Antibody Fv variants against the twitching motility protein PilT

The starting design is an antibody Fv that sits on PilT from Gammaproteobacteria mainly through its heavy chain (HC), with a small contribution from its light chain (LC). Every structure and binding outcome described here is a computational prediction, not a measurement.

Target: MKRLLLDTHALLWWLIDDACLGANAKRQIADPSNAVYVSAASIWEISIKQALGKLTLPEDIFTIIEAEDFLPLPMDAFHCQQAGQLPPHHQDPFDRMLIAQAQAEGLTLISADAVFPQYGIRVADARR

Starting design: VH: EVQLVQSGAEVKKPGESLKISCKGSGYRSSMRIIGWVRQMPGKGLEWMGIIFAYNSNTRYSPSFQGQVTISADKSISTAYLQWSSLKASDTAMYYCARSRSVLILLAHFNYWGQGTLVTVSS VL: QSVLTQPPSVSGAPGQRVTISCTGSSSNIGAGAEVHWYQQLPGTAPKLLIYGDNNRPSGVPDRFSGSKSGTSASLAITGLQSEDEADYYCQSVDSSTGYLVFGGGTKLTVL

Predicted structure:
Amino acid sequence: MKRLLLDTHALLWWLIDDACLGANAKRQIADPSNAVYVSAASIWEISIKQALGKLTLPEDIFTIIEAEDFLPLPMDAFHCQQAGQLPPHHQDPFDRMLIAQAQAEGLTLISADAVFPQYGIRVADARR
Amino acid sequence: EVQLVQSGAEVKKPGESLKISCKGSGYRSSMRIIGWVRQMPGKGLEWMGIIFAYNSNTRYSPSFQGQVTISADKSISTAYLQWSSLKASDTAMYYCARSRSVLILLAHFNYWGQGTLVTVSS
Amino acid sequence: QSVLTQPPSVSGAPGQRVTISCTGSSSNIGAGAEVHWYQQLPGTAPKLLIYGDNNRPSGVPDRFSGSKSGTSASLAITGLQSEDEADYYCQSVDSSTGYLVFGGGTKLTVL
């Protein structure tokens, strides 16, 4: 049994059955014995990108996400503080939040981002 | 494993009503998009319509708009296809199919039911 | 109204390569809509063979491949085997209406 945190791209790839999401990643997410978390940071990132016109999705994407069998992962003050204090390997605030949450909550991050392992967290490659 | 199990074959007379079902199992997520497809004897596949599981909205092919009703009961992962008054021309095989993509523009049907044969004759 | 056009039949000998075409229009394939392919063996339900133009689901042999160019798509089958004898359907979507569209089907005969 694994405790997984989806990065924003892995979440979207799962929802649309995108071929970028690798077979091993799909198997881990689909396994009902695994706990799969979606961070409020990903919800925030999607919302901002839709408002800026940089991400084209159905207006009901958040209702779709709620209908999935995922565990919500809220952000707290400790996550926020830790995200701000991370080494500057990655500059994207949403990704920094995901890293901080994976560290604090002991989660394996499912991501294709080559920078995330530099933080010493466990990363499962989303493309494999 | 993902399975779509359809209700059994039906023999009906013109004018009768009918509701056939498609029950899904073996997937973590919602029903996503369930589509219904008709195959008349010796003919190809015809899209009838779809239902979006998350909001129960439907979208019908123009040829089937007003001819059938598509609905779902999310609590038991079941989609339905319903006629209020069958015609002899409704004799066909009916398949349900599920798309893992939540977007209609990317919909591809990963899983198919076994089919329900509907025969309408006097 | 958009209709995907497939040849009614194709044939090939065991071991040969065959292709099945799927021709659409500017409102579906020509607008960049993805093309998916289904195999229907006699007396059975359709099965997804290719999705997103050229991706194979798990369990589909690599001798099946898809491609797309302009308003047309193609399914290629190499190393033809007797169990490949089936009906093949392409499917896309009309980008402006969101309506799903299917090809008329192609019967593959293995000689």
């Amino acid at each position: 049994m694994k405790r997984l945190l989806l990065d924003t791209h892995a979440l979207l790839w799962w929802l649309i059955d995108d071929a970028c999401l690798g077979a091993n990643a799909k198997r881990q997410i689909a396994d009902p014995s695994n706990a799969v978390y979606v961070s409020a940071a990903s919800i925030w990132e999607i919302s901002i990108k839709q408002a800026l016109g940089k991400l084209t999705l159905p207006e009901d994407i958040f209702t779709i996400i709620e209908a999935e069998d995922f565990l919500p992962l809220p952000m707290d003050a400790f996550h926020c503080q830790q995200a701000g204090q991370l080494p500057p390997h990655h500059q994207d605030p949403f990704d920094r939040m995901l890293i901080a949450q994976a560290q604090a909550e002991g989660l394996t991050l499912i991501s294709a981002d080559a920078v995330f392992p530099q933080y010493g967290i466990r990363v499962a490659d989303a493309r494999r | 494993e993902v399975q779509l199990v359809q209700s059994g074959a039906e023999v009906k007379k013109p004018g009768e009503s009918l509701k056939i079902s498609c029950k899904g199992s073996g997937y973590r997520s919602s029903m996503r998009i369930i589509g219904w497809v008709r195959q008349m004897p010796g003919k190809g596949l015809e899209w009838m319509g779809i239902i979006f599981a998350y909001n129960s909205n439907t979208r019908y092919s123009p040829s089937f708009q007003g001819q059938v009703t598509i609905s779902a009961d999310k609590s038991i992962s079941t989609a339905y296809l319903q006629w209020s008054s069958l015609k002899a021309s409704d004799t066909a095989m009916y398949y349900c199919a599920r798309s893992r993509s939540v977007l209609i523009l990317l919909a591809h049907f990963n899983y198919w039911g076994q089919g329900t044969l509907v025969t309408v004759s006097s | 109204q958009s209709v995907l056009t497939q040849p009614p039949s194709v044939s090939g000998a065991p071991g040969q390569r065959v292709t099945i075409s799927c021709t659409g229009s500017s409102s579906n394939i020509g607008a960049g809509a993805e093309v998916h392919w289904y195999q229907q063996l006699p007396g059975t339900a359709p099965k997804l063979l290719i999705y997103g133009d050229n991706n194979r689901p798990s369990g589909v042999p690599d001798r099946f491949s898809g491609s797309k160019s302009g308003t047309s798509a193609s399914l290629a089958i190499t190393g033809l085997q007797s169990e490949d004898e089936a009906d093949y359907y392409c499917q896309s979507v009309d980008s402006s209406t969101g309506y799903l569209v299917f090809g008329g089907g192609t019967k593959l005969t293995v000689l």

Numbering is sequential along each chain shown, and residues without an HC or LC label belong to the target.

CDR-H3 lies along target residues W14 to D17. HC S101, HC V102, HC L103 and HC L106 cover a nonpolar patch formed by L15, I16, P58 and I64, while HC R100, HC H108 and HC N110 gather around D17. In CDR-H1, HC R28 forms a salt bridge with D69 and HC R32 forms one with E68. HC Y54 in CDR-H2 rests against D60, T63 and I64, and LC Y51 and LC N55 touch A19.

Each variant is made from the best design so far and compared with it. Substitutions are carried forward only where stated.

1. HC R32K with HC Y54R is predicted to bind more weakly. The original arginine pairs with E68, and the tyrosine hydrogen-bonds to D60 while lying against T63 and I64. The variant cannot be placed reliably, so its contacts are unknown. Both new side chains suit the nearby acids in charge, which suggests that reach or ring shape also matters at one of these sites.

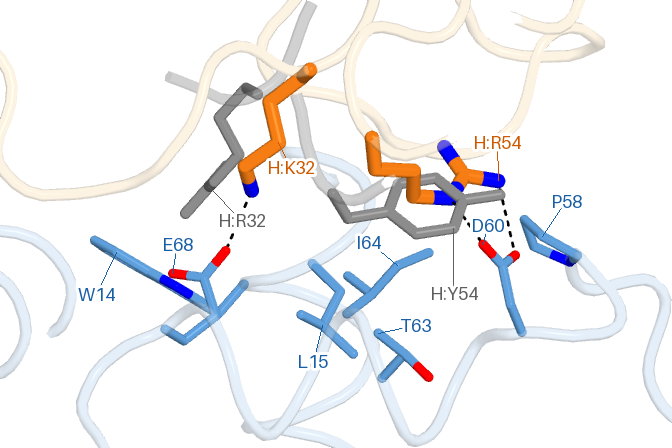
HC Y54R and HC R32K near D60, T63, I64 and E68, with old side chains gray, new ones orange and target residues blue. Throughout, dashed lines are the polar contacts of just the one model drawn; the text counts only contacts that most of the models share.

2. HC R28M ranks worse. Besides pairing with D69, the arginine donates hydrogen bonds to the backbone of I29, D31, N34 and D69. No dependable pose emerges for the variant, but methionine offers length without charge or hydrogen-bond donors, a likely reason for the decline.

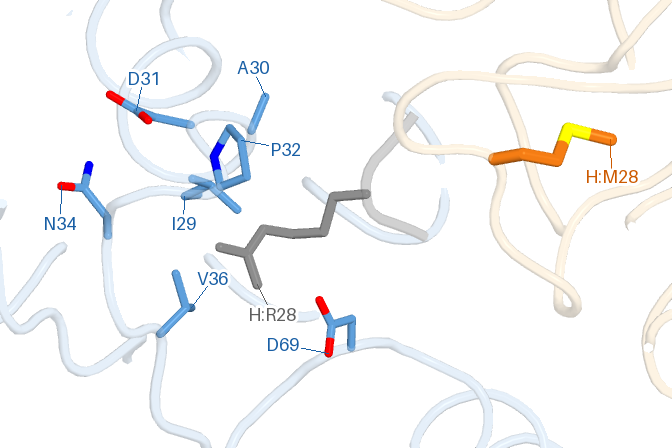
HC R28M laid onto the earlier design's pose, near I29, D31, N34 and D69.

3. HC H108R is predicted to improve binding and is carried forward. Histidine at this CDR-H3 position already touches and hydrogen-bonds to D17. Arginine stays against that residue, forms a salt bridge with it and hydrogen-bonds to its backbone. A full positive charge probably suits the aspartate better than a mostly neutral ring does. Elsewhere, HC R28 gains contact with A30.

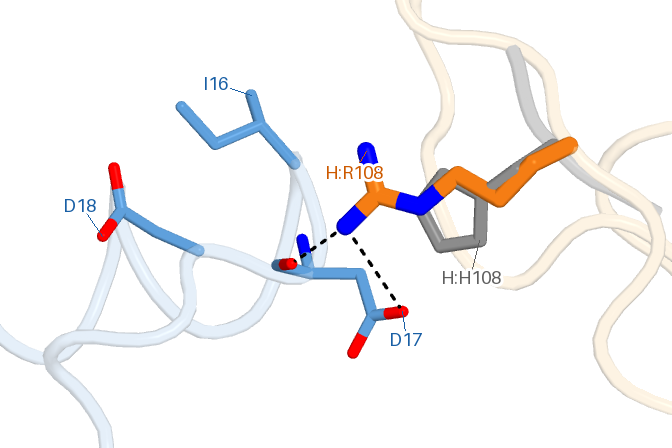
HC H108R beside I16, D17 and D18.

4. With HC R28Y and HC L103Y, predicted affinity is lower. HC Y28 lies against W14 and A30, without the arginine's salt bridge to D69 or its hydrogen bond to the N34 backbone. HC Y103 keeps the leucine's contact with P58 but trades I16 for L57. The lost polar bonds are a plausible cause, though either substitution could contribute.

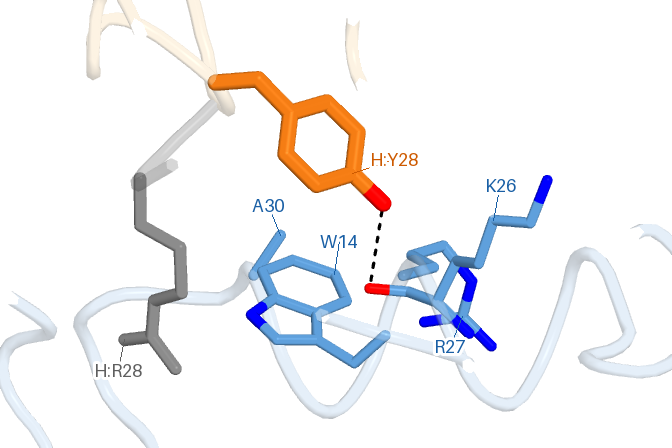
HC R28Y near W14, K26 and A30, with the old binder laid onto the new pose.

5. HC S30T with HC S101G is predicted to impair binding. In CDR-H1, the serine's hydrogen bond to E68 disappears, and threonine finds no lasting contact despite its hydroxyl. In CDR-H3, glycine only grazes L15, I16 and D17, where serine bonded to the I16 backbone. Each site thus loses a hydrogen bond, and new contacts from HC R28 to V36 and F70 apparently do not compensate.

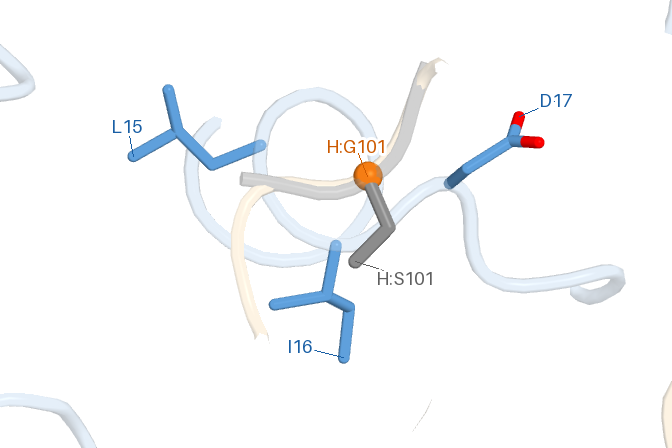
HC S101G beside L15, I16 and D17.

6. HC Y27P with HC R108F ranks far worse, and the variant has no trustworthy pose. Phenylalanine cannot supply the arginine's salt bridge or hydrogen bond to D17. HC Y27 has no stable target contact, but proline there could distort CDR-H1 next to HC R28, so the two effects cannot be separated.

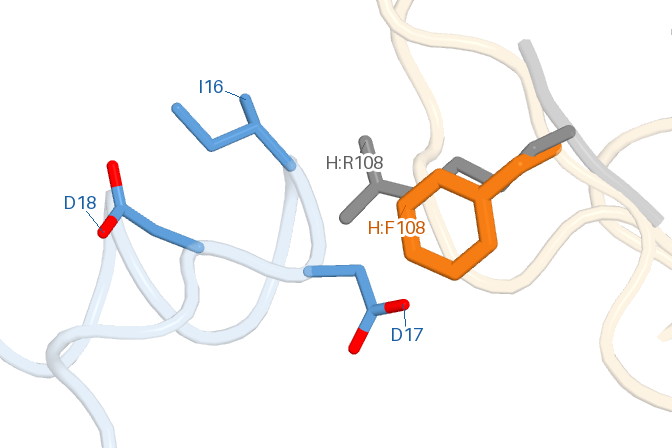
HC R108F laid onto the earlier design's pose, near I16, D17 and D18.

7. Combining HC N55K and HC R108Y is predicted to be strongly deleterious. HC N55, in CDR-H2, only brushes D60, whereas HC R108 engages both the side chain and backbone of D17. The new placement is uncertain. Replacing the charged partner of D17 with a neutral ring is a reasonable explanation, though the lysine may share responsibility.

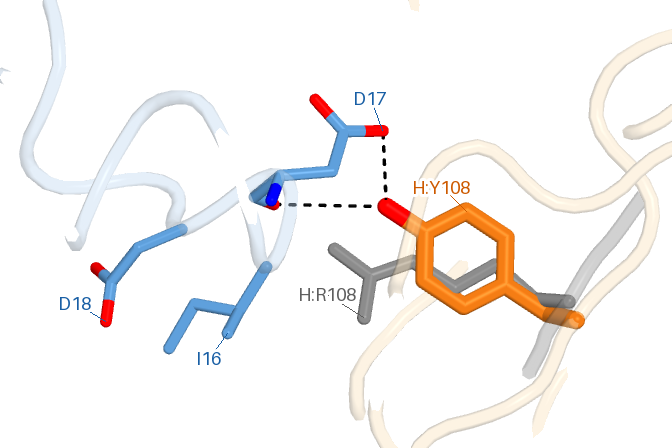
HC R108Y beside I16, D17 and D18.

8. The variant with HC R28Y and LC Y51I is predicted to bind more weakly. HC Y28 keeps only the contact with A30, again giving up D69 and N34. The smaller isoleucine in the LC framework no longer holds against A19, and HC S30 loses its hydrogen bond to E68. Losses on both chains may contribute.

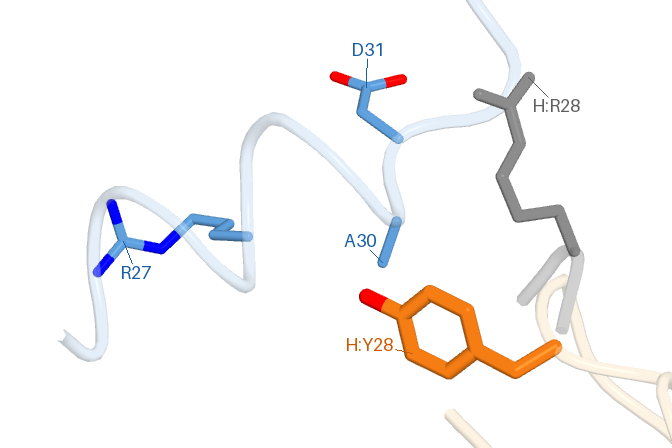
HC R28Y near target R27, A30 and D31, with the old binder laid onto the new pose.

9. HC S29G with HC N57D is predicted to bind much more tightly, and both are carried forward. Glycine lightly touches E68 and D69, where serine only brushed E68. HC position 57, in CDR-H2, makes no persistent contact before or after, and HC R100 picks up contact with W14. These small shifts do not explain so large a gain. Glycine may ease the backbone conformation beside HC R28, but neither substitution is tested alone.

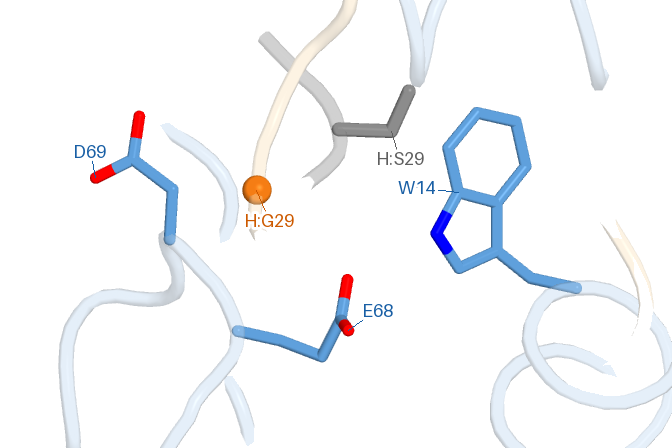
HC S29G near W14, E68 and D69.

10. Predicted affinity is far lower with HC R28T. Threonine touches only A30, forfeiting the D69 salt bridge and the hydrogen bonds to the backbone of I29, D31, N34 and D69. A new backbone hydrogen bond from HC G29 to D69 does not make up for this. Together with the methionine result, this suggests that the site needs arginine's long reach and charged, hydrogen-donating tip.

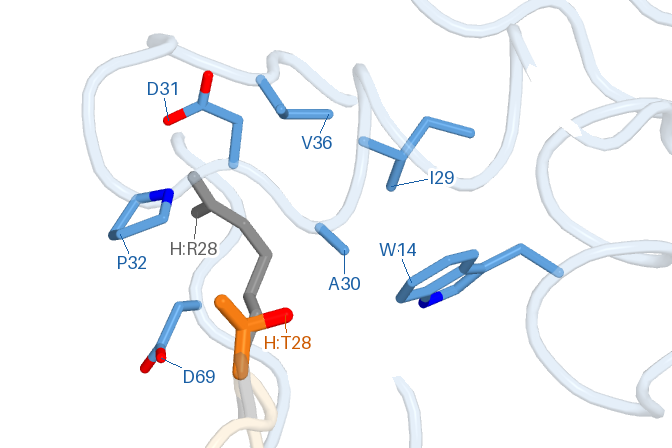
HC R28T near I29, A30, D31 and D69.

11. HC S30K is predicted to be deleterious. Although lysine might be expected to pair with E68, the serine's hydrogen bond to that residue is replaced only by a backbone-to-backbone bond with A67. HC R28 gains contact with F70 but loses its D69 salt bridge, and HC Y54 leaves T63. The longer side chain seems to unsettle the surrounding interface.

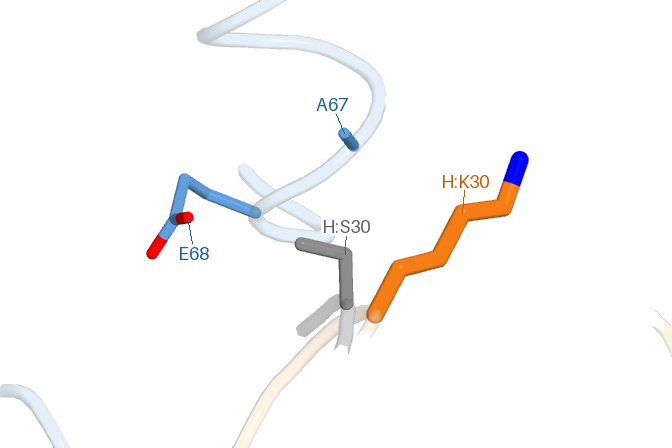
HC S30K beside A67 and E68.

12. HC S30K together with HC I104A ranks far worse. Lysine rests against A67 instead of bonding to E68, HC R28 loses its packing and salt bridge with D69, and HC Y54 again leaves T63. Neither residue at HC position 104 holds a target contact. The drop exceeds that for lysine alone, hinting that the isoleucine helps shape CDR-H3.

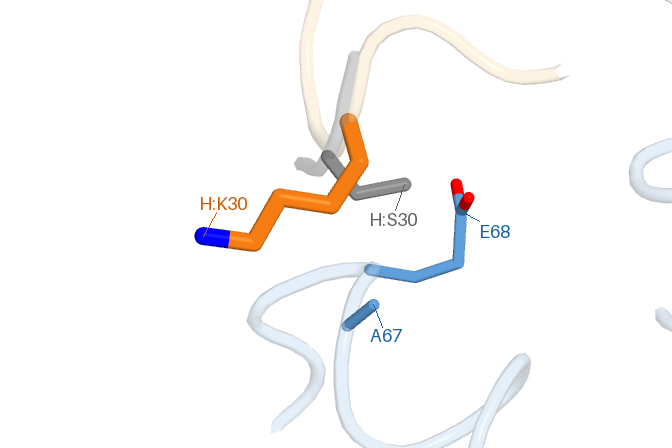
HC S30K with target residues A67 and E68.

13. HC F52L with HC R100Q is predicted to be beneficial, and both are carried forward. HC position 52, in CDR-H2, has no regular target contact with either side chain. Glutamine stays against D17 but gives up the arginine's salt bridge and its contact with W14, so the contacts do not account for the gain. With HC R108 already paired to D17, another positive charge may be dispensable, especially one that lies near K26 in the starting design. The leucine could equally be responsible.

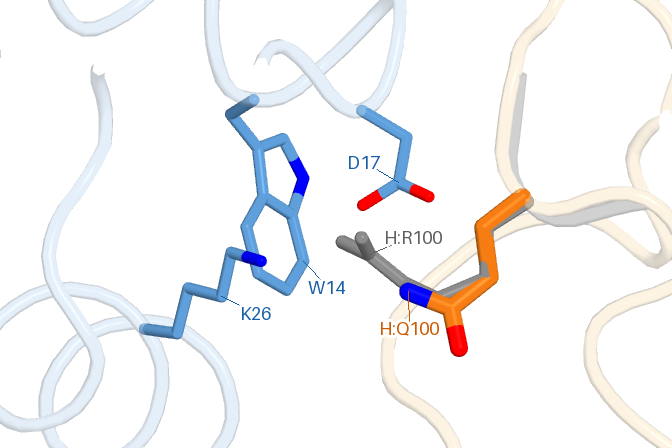
HC R100Q near W14, D17 and K26.

14. HC R108I with HC N110G is predicted to bind much more weakly. Both original side chains bond to D17, whereas isoleucine merely skims I16 and glycine makes no lasting contact. HC S101 also loses its bond to the I16 backbone. HC Q100 gains a hydrogen bond to D17, apparently too little to replace the lost polar partners.

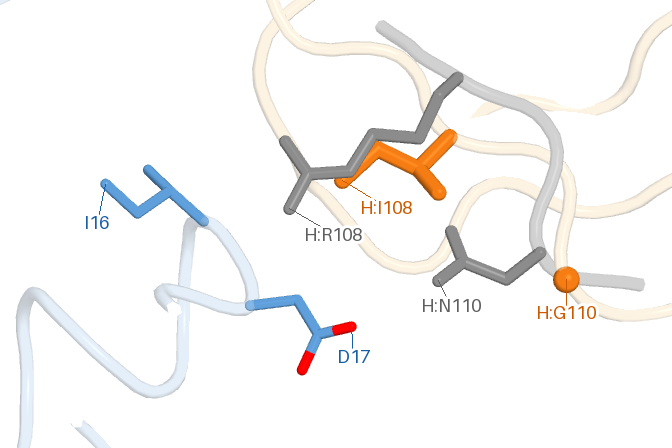
HC R108I and HC N110G beside I16 and D17.

15. For HC R108I with LC N55V, predicted affinity is much lower. Valine in CDR-L2 preserves the asparagine's contact with A19, while isoleucine scarcely reaches D17 and forms neither the salt bridge nor the hydrogen bond. This points to HC position 108 as the likelier cause, although its arginine is never replaced alone.

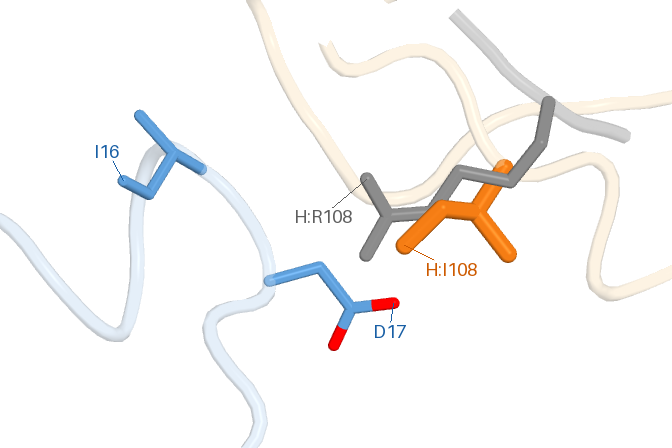
HC R108I beside I16 and D17.

The best design overall is variant 13, which carries HC S29G, HC F52L, HC N57D, HC R100Q and HC H108R. It ranks far better than the starting design, and its interface is predicted with confidence.

Final design: VH: EVQLVQSGAEVKKPGESLKISCKGSGYRGSMRIIGWVRQMPGKGLEWMGIILAYNSDTRYSPSFQGQVTISADKSISTAYLQWSSLKASDTAMYYCARSQSVLILLARFNYWGQGTLVTVSS VL: QSVLTQPPSVSGAPGQRVTISCTGSSSNIGAGAEVHWYQQLPGTAPKLLIYGDNNRPSGVPDRFSGSKSGTSASLAITGLQSEDEADYYCQSVDSSTGYLVFGGGTKLTVL

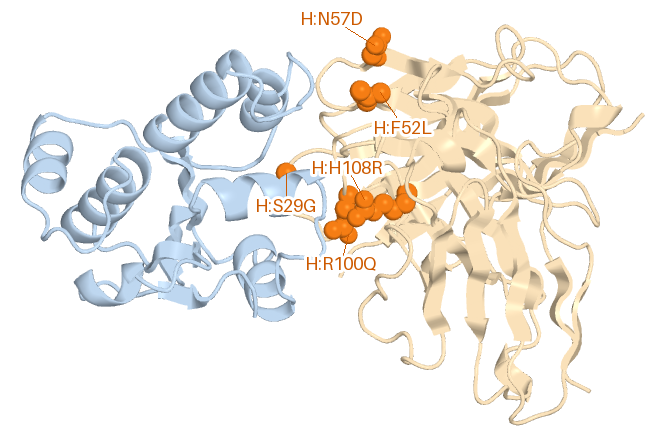
The whole final complex, with the target pale blue, the binder pale orange and side chains that differ from the start as orange spheres.

The predictions favor a binder that meets PilT's acidic loops with well-placed arginines: HC R28 for D69 and the backbone around I29 to N34, and HC R108 for D17. HC R32 adds a salt bridge to E68, though it is not tested alone. Small hydrogen-bonding side chains support these anchors, with HC S30 at E68, HC S101 at the I16 backbone and HC N110 at D17. Aliphatic HC V102, HC L103 and HC L106 cover the nonpolar patch, aromatic HC Y54 spans D60, T63 and I64, and LC Y51 and LC N55 rest on A19. HC G29 with HC D57, and HC L52 with HC Q100, are favored as pairs, for reasons that remain uncertain.

The predictions disfavor uncharged replacements for the arginines at HC positions 28 and 108. They also argue against adding positive charge simply because an acid is near: lysine at HC position 30 ranks worse, and the best design does without arginine at HC position 100.